An antibody Fv against a cytotoxin from unclassified Candidatus Aminicenantes

The binder covers a surface where a strand runs beside helices, with nonpolar side chains bordered by charged ones. The target sequence may be a single domain of the cytotoxin.

Target: MRSKEPLKLTLTERFKKSALELGPEERAKLKKQIGLLAADPRHPSLRVKKIKGTGSIFEARVDRDIRFTFEFGGRYEIILRVVGPHDPTLKKP

Starting design: VH: QVQLVQSGAEVKKPGSSVKVSCEASGVSFRTYDISWVRQAPGQGLEWMGGIIIILDFENYAQKFQGRVTITADGLTSTVYMELSRLRSEDTAVYFCARVGTGGERSLYALDIWGQGTMVTVSA VL: DIQMTQSPSSLSASVGDRVTITCRASQSINNELNWYQQKPGKAPSLLIFSASSLQSGVPSRFSGSGSGTDFTLTISSLQPEDFATYYCQQSGYIQVTFGQGTKVEIK

Structure prediction before any mutation:
């Protein structure tokens, strides 16, 4: 049975720095997607995928051009790693 | 050095609302995570909720869901906590506090505290 | 919600004594347990984070230990300035909770 409560969000300093580089529209979209991720990682708009070549890092979608990466800190925590344009973000997730 | 400076003491009637401010004096305000904690006279600490400012993402204690709202204003480097439908049991000192970091990620340990704001609710 | 239970609720000790305060979580919180000191009329201050990590500027007589559900704060040699109330706080879950506090009085 899944918990009714959202998962705990833990932000890295790298994530905070990269989020500051987004414009206001991109940050608003990021907020929406993070809320969806915390409520249900399987939400279809997130397009969550495991990043090949990593043991535990996942990508999710903010919009057409912007991705973020995360890992699970167990069954109740999400650790946000970095956000930004698709290619640089997935090259160094 | 980061400091959190809160608004002054308030006296309120039952049924009204109170809005307490918490102004940060450091750089990088948008990277802060801020929690609100209250303490009734002679009692322990009670977490009310918090905000991840970079995401504008709030989380509230279940006990306060529907009565508390936490917001942030990046232009003034200020976080607000508003508690509605006040009752005498809400008489307490209200603290804001910053979530500290221990290396790569937030630890939800509260490393810097405001001075506290006394809110008294009486008829 | 995770309940945090501190023991004892209060204690009296002499300067120089070893003081031990325990905190029990109702479910595992791994090492996500923090300790605070609060003096009368003041805001709390962080002593220990992540169960055992000492906050900068905190005297080395303070130490923390434990993981899972059982945690301990130890003051190796109690000093007059350690007269205060101590709180544990879990941060392993989104609903943050504090223990009820332990008042330390000097005999």
């Amino acid at each position: 049975m899944r918990s009714k409560e959202p998962l705990k969000l833990t932000l890295t300093e790298r994530f905070k720095k990269s989020a500051l580089e987004l414009g206001p529209e991109e940050r608003a979209k990021l907020k929406k997607q993070i809320g969806l991720l915390a409520a249900d990682p399987r939400h279809p708009s997130l397009r969550v995928k495991k990043i090949k070549g990593t043991g535990s890092i996942f990508e999710a979608r903010v919009d057409r051009d912007i991705r973020f990466t995360f890992e699970f800190g167990g069954r109740y925590e999400i650790i946000l790693r970095v956000v930004g344009p698709h290619d640089p973000t997935l090259k160094k997730p | 050095q980061v400091q959190l400076v809160q608004s002054g003491a308030e006296v309120k009637k039952p049924g009204s609302s109170v809005k307490v401010s918490c102004e940060a004096s450091g750089v990088s305000f948008r990277t802060y995570d801020i929690s609100w904690v209250r303490q009734a006279p002679g009692q322990g600490l009670e977490w009310m909720g918090g905000i991840i400012i970079i995401l504008d993402f709030e989380n509230y204690a279940q006990k306060f869901q529907g009565r508390v709202t936490i917001t942030a204003d990046g232009l003034t480097s200020t976080v607000y906590m508003e508690l509605s439908r006040l009752r005498s049991e809400d008489t307490a000192v209200y603290f804001c506090a910053r979530v500290g970091t221990g290396g790569e990620r937030s630890l939800y340990a509260l490393d810097i505290w405001g001075q506290g704001t006394m809110v008294t609710v009486s008829a | 919600d995770i309940q945090m239970t501190q023991s004892p609720s209060s204690l009296s000790a002499s300067v120089g004594d070893r003081v031990t305060i325990t905190c029990r979580a109702s479910q595992s919180i791994n090492n996500e347990l923090n300790w605070y000191q609060q003096k009368p009329g003041k805001a709390p201050s962080l002593l220990i984070f992540s169960a055992s990590s000492l906050q900068s500027g905190v005297p080395s007589r303070f130490s923390g230990s434990g993981s899972g559900t059982d945690f301990t704060l130890t003051i190796s040699s109690l000093q007059p300035e350690d007269f205060a109330t101590y709180y544990c706080q879990q941060s392993g879950y989104i609903q943050v909770t504090f223990g009820q506090g332990t008042k330390v009085e000097i005999k």

The strand spans target K8 to T12, and the helices present K16, L20, L30, K31 and I34. Numbering runs sequentially along each chain. Binder residues are marked heavy-chain or light-chain, and unmarked residues are the target's. Every structure and binding effect here is a computed prediction, not a measurement. Each design is compared with the current lead, initially the starting design.

1. What does heavy-chain L55→Q do? This CDR-H2 leucine rests against L11, L30 and I34. Result: Computed binding goes down sharply, and the model cannot place the binder reliably. A polar amide probably suits this hydrophobic patch poorly.

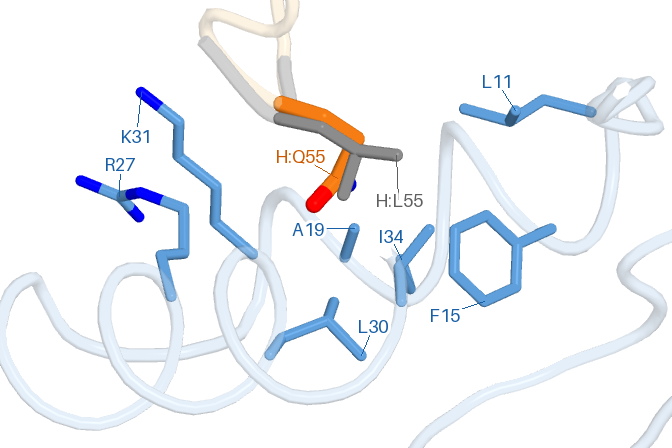
Heavy-chain L55→Q near target L11, L30 and I34, with the old side chain gray, the new one orange and target residues blue. Throughout, dashed lines are the polar contacts of just the one model drawn; a bond that most other predictions lack is treated as absent in the text.

2. How does light-chain E32→D fare? The CDR-L1 glutamate forms a salt bridge with K8 but lies near the similarly charged E77. Result: The mutation is predicted to be tolerated, without displacing the lead. The shorter aspartate only grazes K8, which suggests that the bridge adds little overall.

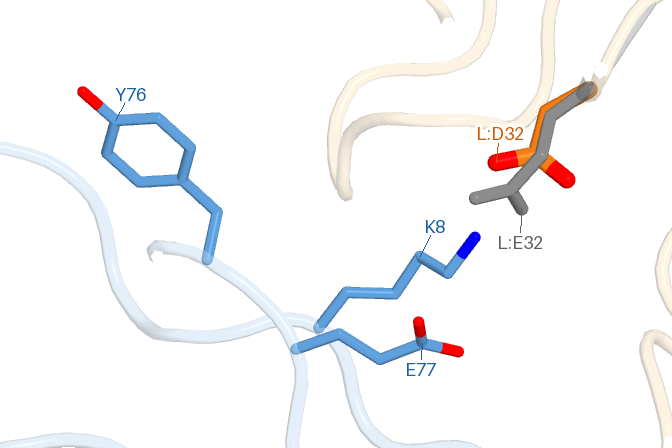
Light-chain E32→D beside target K8, Y76 and E77.

3. What follows from heavy-chain R105→S? The CDR-H3 arginine lies across T10 and T12 and pairs with E77. Result: The change is predicted to be severely damaging, and no dependable binding arrangement emerges. Serine has neither arginine's reach nor its charge, and either loss could matter.

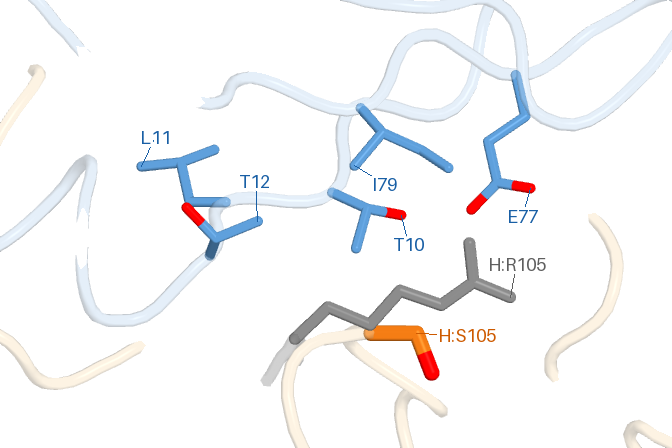
Heavy-chain R105→S with target T10, T12, E77 and I79.

4. What happens with heavy-chain T31→Y and E104→Y together? The CDR-H1 threonine touches K16 and L20 and hydrogen-bonds to K16 through its backbone, while the CDR-H3 glutamate shares a backbone hydrogen bond with E13. Result: Computed binding falls steeply. Heavy-chain Y31 keeps the threonine's contacts, but heavy-chain Y104 finds no lasting partner, and heavy-chain I54 leaves R27. The lost backbone bond is a plausible cause, though neither mutation is tested alone.

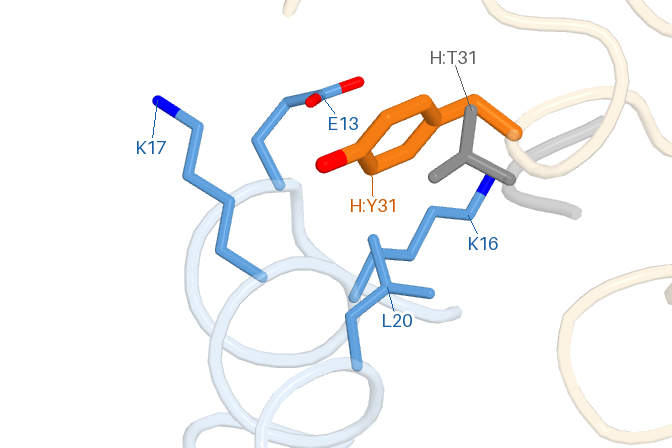
Heavy-chain T31→Y near target K16, K17 and L20.

5. How do heavy-chain T31→S and R105→S act as a pair? The threonine meets K16 and L20, and the arginine meets T10, T12 and E77. Result: The pair is predicted to be highly damaging, leaving the binder's position uncertain. Heavy-chain R105→S does as much alone, so little can be learned about the other serine.

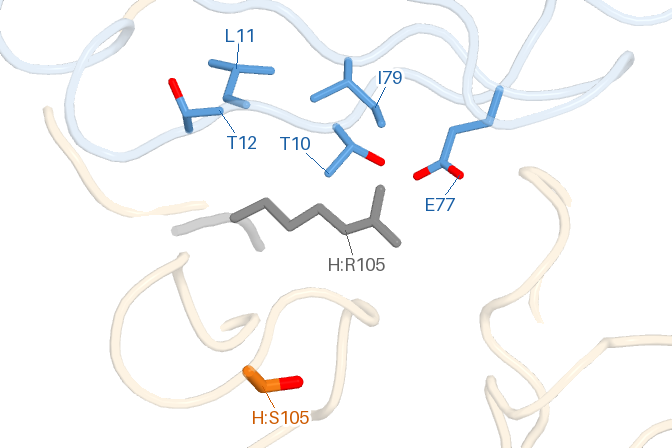
Heavy-chain R105→S, overlaid on the earlier design's pose, with target T10, T12 and E77.

6. What is the effect of heavy-chain F57→Y? This CDR-H2 ring leans on L9. Result: The mutation is predicted to be advantageous, and this design becomes the current lead. Tyrosine still leans on L9, and its hydroxyl has no evident partner, so the contacts do not explain the gain.

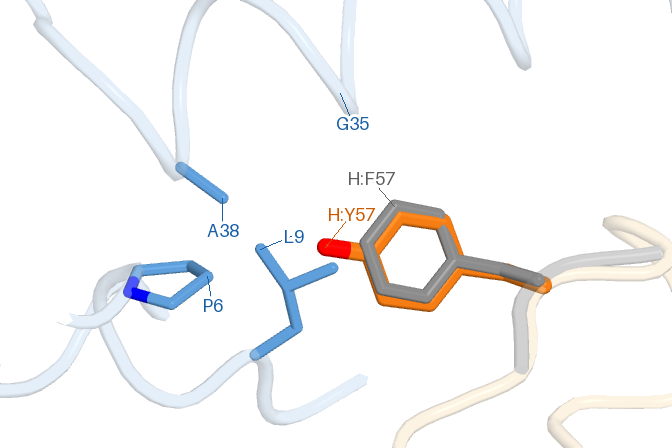
Heavy-chain F57→Y among target L9, G35 and A38.

7. What does heavy-chain Y108→H bring? The CDR-H3 tyrosine lies against K8 and L9 and hydrogen-bonds to the L9 backbone. Result: Computed binding goes up substantially, giving a new lead that also keeps heavy-chain Y57. Histidine stays against K8 and hydrogen-bonds to T10, while heavy-chain T101 now touches E13. The smaller ring may place its polar atoms better along the strand.

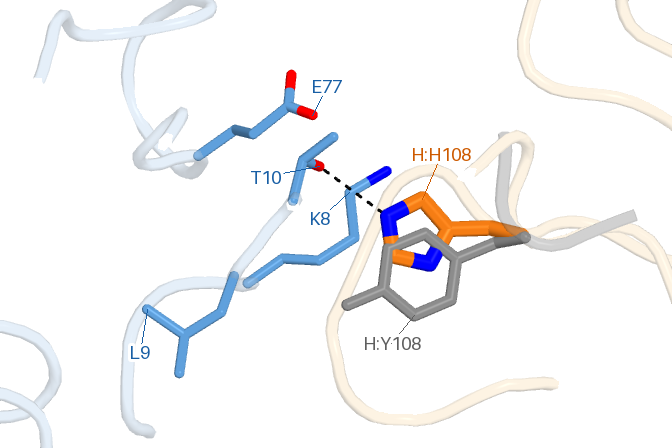
Heavy-chain Y108→H beside target K8, L9 and T10.

8. How does heavy-chain R105→M compare? In the current lead, the arginine covers T10, T12 and I79. Result: The swap is predicted to be strongly damaging. Methionine covers the same residues and heavy-chain H108 settles against T10, but heavy-chain T101 loses E13. Packing alone seems insufficient, and arginine's positive charge may matter near the acidic E13 and E77.

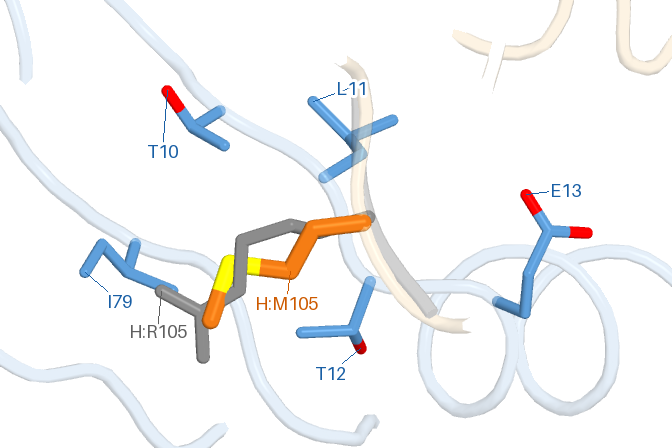
Heavy-chain R105→M with target T10, T12, E13 and I79.

9. What comes of heavy-chain H108→D? The histidine touches K8 and hydrogen-bonds to T10. Result: Computed binding drops far below the lead's. Aspartate forms a salt bridge with K8 but sits near E77 and gives up the T10 bond. Heavy-chain R105 also loses T10, while heavy-chain T31 gains contact with K16. Repulsion and a looser fit along the strand probably outweigh the new bridge.

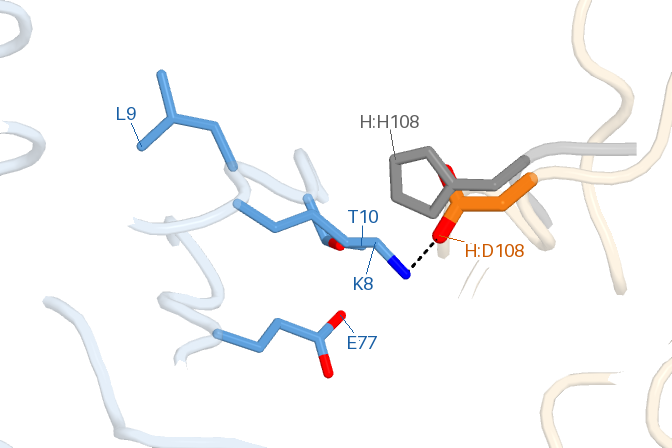
Heavy-chain H108→D near target K8, T10 and E77.

10. What do heavy-chain I54→V and light-chain E32→Y do together? The CDR-H2 isoleucine contacts A19 and L20, and the glutamate pairs with K8 close to E77. Result: The combination is predicted to be tolerated, and the lead stays. Valine keeps the isoleucine's contacts, and tyrosine hydrogen-bonds to E77. Heavy-chain Y57 reaches G35, and heavy-chain E104 adds contact with T12 and a bond to the E13 backbone. These gains may simply offset the lost salt bridge.

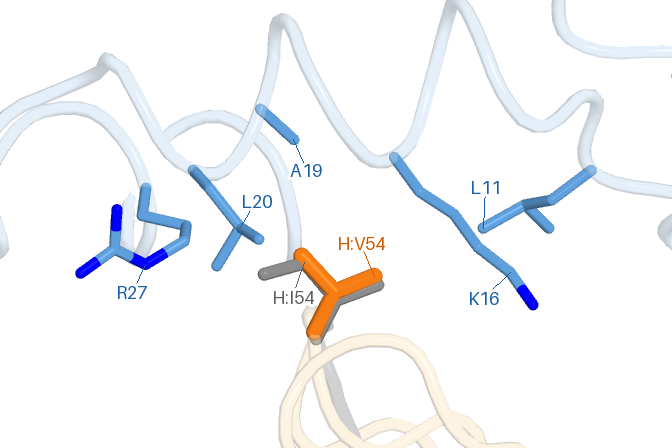
Heavy-chain I54→V near target A19, L20 and R27.

11. How does heavy-chain R105→S behave in the current lead? Here the arginine rests on T10, T12 and I79. Result: Computed binding goes down by a wide margin. Serine makes no stable contact, heavy-chain E104 loses its backbone bond to E13, and heavy-chain L55 leaves F15. New hydrogen bonds from heavy-chain T101 to E13 and heavy-chain H108 to K8 do not compensate. Arginine may help hold the whole loop in place.

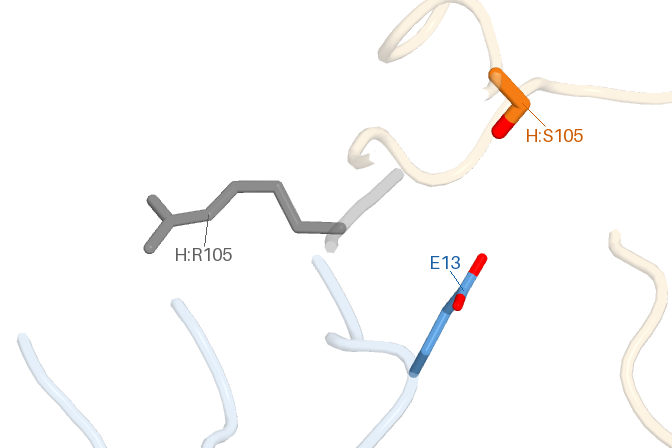
Heavy-chain R105→S, with the old binder overlaid on the new pose and target E13 drawn.

12. What about heavy-chain I54→V with light-chain S91→I? The isoleucine touches A19 and L20, and the CDR-L3 serine bonds to K8 through its backbone. Result: The pair is predicted to be advantageous, and both mutations pass into the new lead. Valine touches only L20, light-chain I91 keeps the backbone bond, and light-chain I94 gains contact with E5. A subtle reshaping of CDR-L3 is possible, but neither mutation can be credited alone.

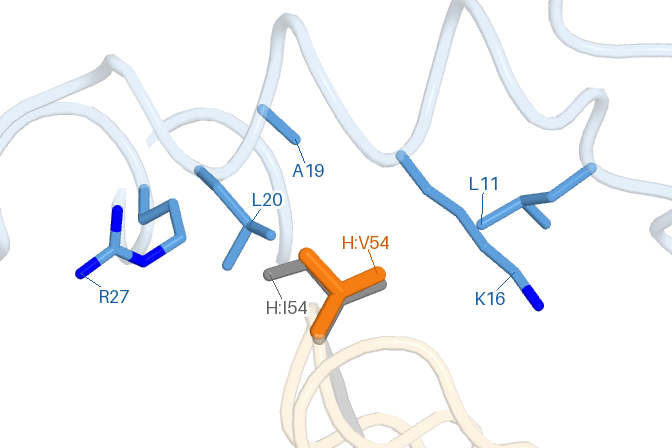
Heavy-chain I54→V with target K16, A19 and L20.

13. What happens when heavy-chain D33→Y joins heavy-chain Y57→Q? The CDR-H1 aspartate forms a salt bridge with K16, and the tyrosine lies against L9 and G35. Result: Together they are predicted to be very damaging, and the model settles on no trustworthy complex. Removing the charge, the ring or both could be responsible.

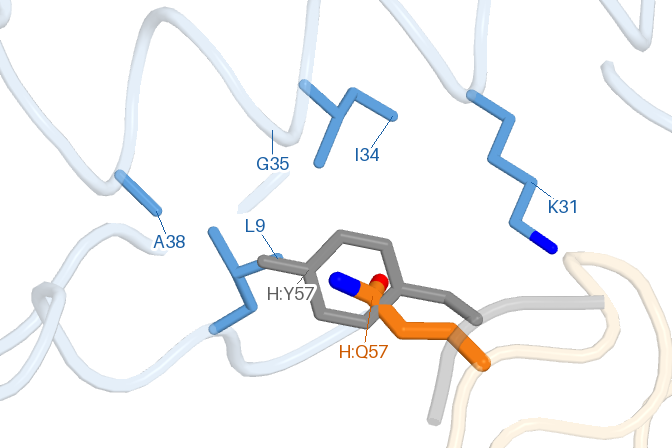
Heavy-chain Y57→Q among target L9, I34 and G35.

14. What does heavy-chain L55→I change? The leucine now nestles among L11, F15, L30 and I34. Result: Computed binding holds about level, so the lead keeps leucine. Isoleucine retains L30 and I34 but not L11 or F15, while heavy-chain V54 picks up K16. Taken with the glutamine design, this suggests that hydrophobic character matters more here than exact shape.

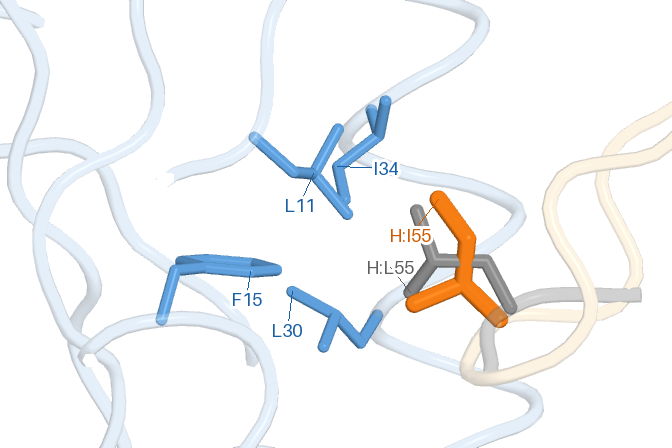
Heavy-chain L55→I with target L11, F15, L30 and I34.

15. How does light-chain I94→F turn out? This CDR-L3 isoleucine touches E5 and P6 in a target loop. Result: Computed binding goes down heavily. Phenylalanine keeps only P6, and heavy-chain I52, L55 and D56 lose their links to L9, F15 and the K31 charge, respectively. Contacts appear elsewhere, including a salt bridge from light-chain E32 to R75. The bulkier ring may shift the binder and loosen CDR-H2.

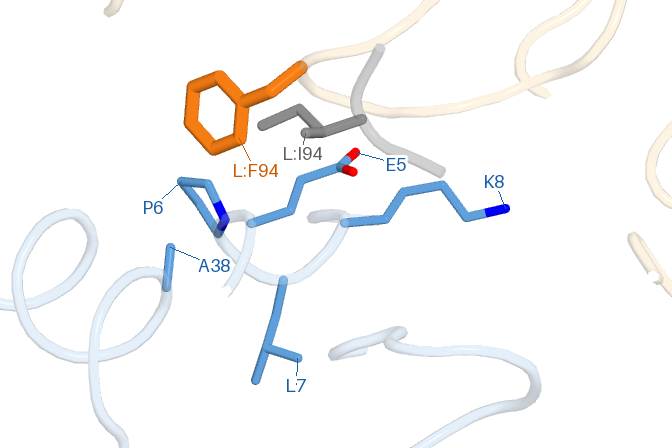
Light-chain I94→F near target E5, P6 and K8.

16. What is the effect of heavy-chain R105→F with light-chain Y93→F? The arginine spans T10, T12 and I79, and the CDR-L3 tyrosine rests on Y76. Result: The pair is predicted to be damaging. Light-chain F93 still meets Y76, but heavy-chain F105 keeps only T12. Heavy-chain E104 gains contact with E13, while heavy-chain S106 loses its backbone bond to L11, and CDR-H2 loses some packing. Earlier designs make the missing arginine the likelier cause, though this design does not isolate it.

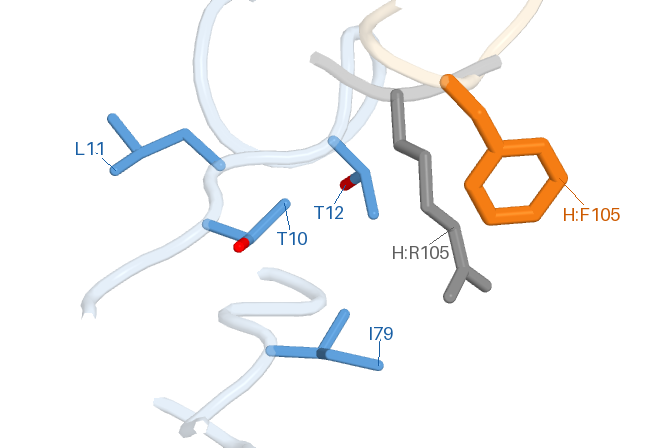
Heavy-chain R105→F with target T10, L11, T12 and I79.

The best design overall is design 12, carrying heavy-chain I54→V, F57→Y and Y108→H and light-chain S91→I. Its computed binding is far above that of the starting design, and its interface is modelled with confidence.

Final design: VH: QVQLVQSGAEVKKPGSSVKVSCEASGVSFRTYDISWVRQAPGQGLEWMGGIIIVLDYENYAQKFQGRVTITADGLTSTVYMELSRLRSEDTAVYFCARVGTGGERSLHALDIWGQGTMVTVSA VL: DIQMTQSPSSLSASVGDRVTITCRASQSINNELNWYQQKPGKAPSLLIFSASSLQSGVPSRFSGSGSGTDFTLTISSLQPEDFATYYCQQIGYIQVTFGQGTKVEIK

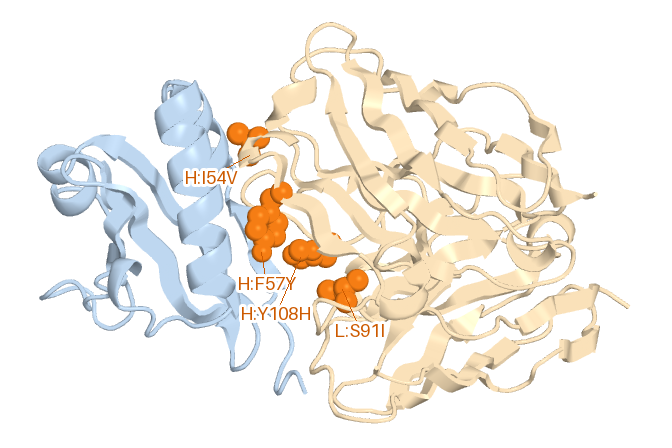
The whole final complex, with the target pale blue, the binder pale orange and side chains that differ from the start shown as orange spheres.

Along the target's strand, the predictions favor arginine at heavy-chain 105 over T10, T12 and I79, and histidine at heavy-chain 108, bonded to T10 and the L9 backbone. Backbone bonds from heavy-chain E104 and S106 to E13 and L11 complete this part of the interface.

On the helices, they favor leucine or isoleucine at heavy-chain 55, with tyrosine at heavy-chain 57 against L9 and G35. Heavy-chain D33 and D56 pair with K16 and K31 and appear worth keeping, though neither is tested alone. Heavy-chain V54 and light-chain I91 are favored as a pair, while light-chain 32 appears permissive.

The predictions argue against replacing heavy-chain R105, and against a polar amide at heavy-chain 55, a negative charge at heavy-chain 108 or a bulky ring at light-chain 94.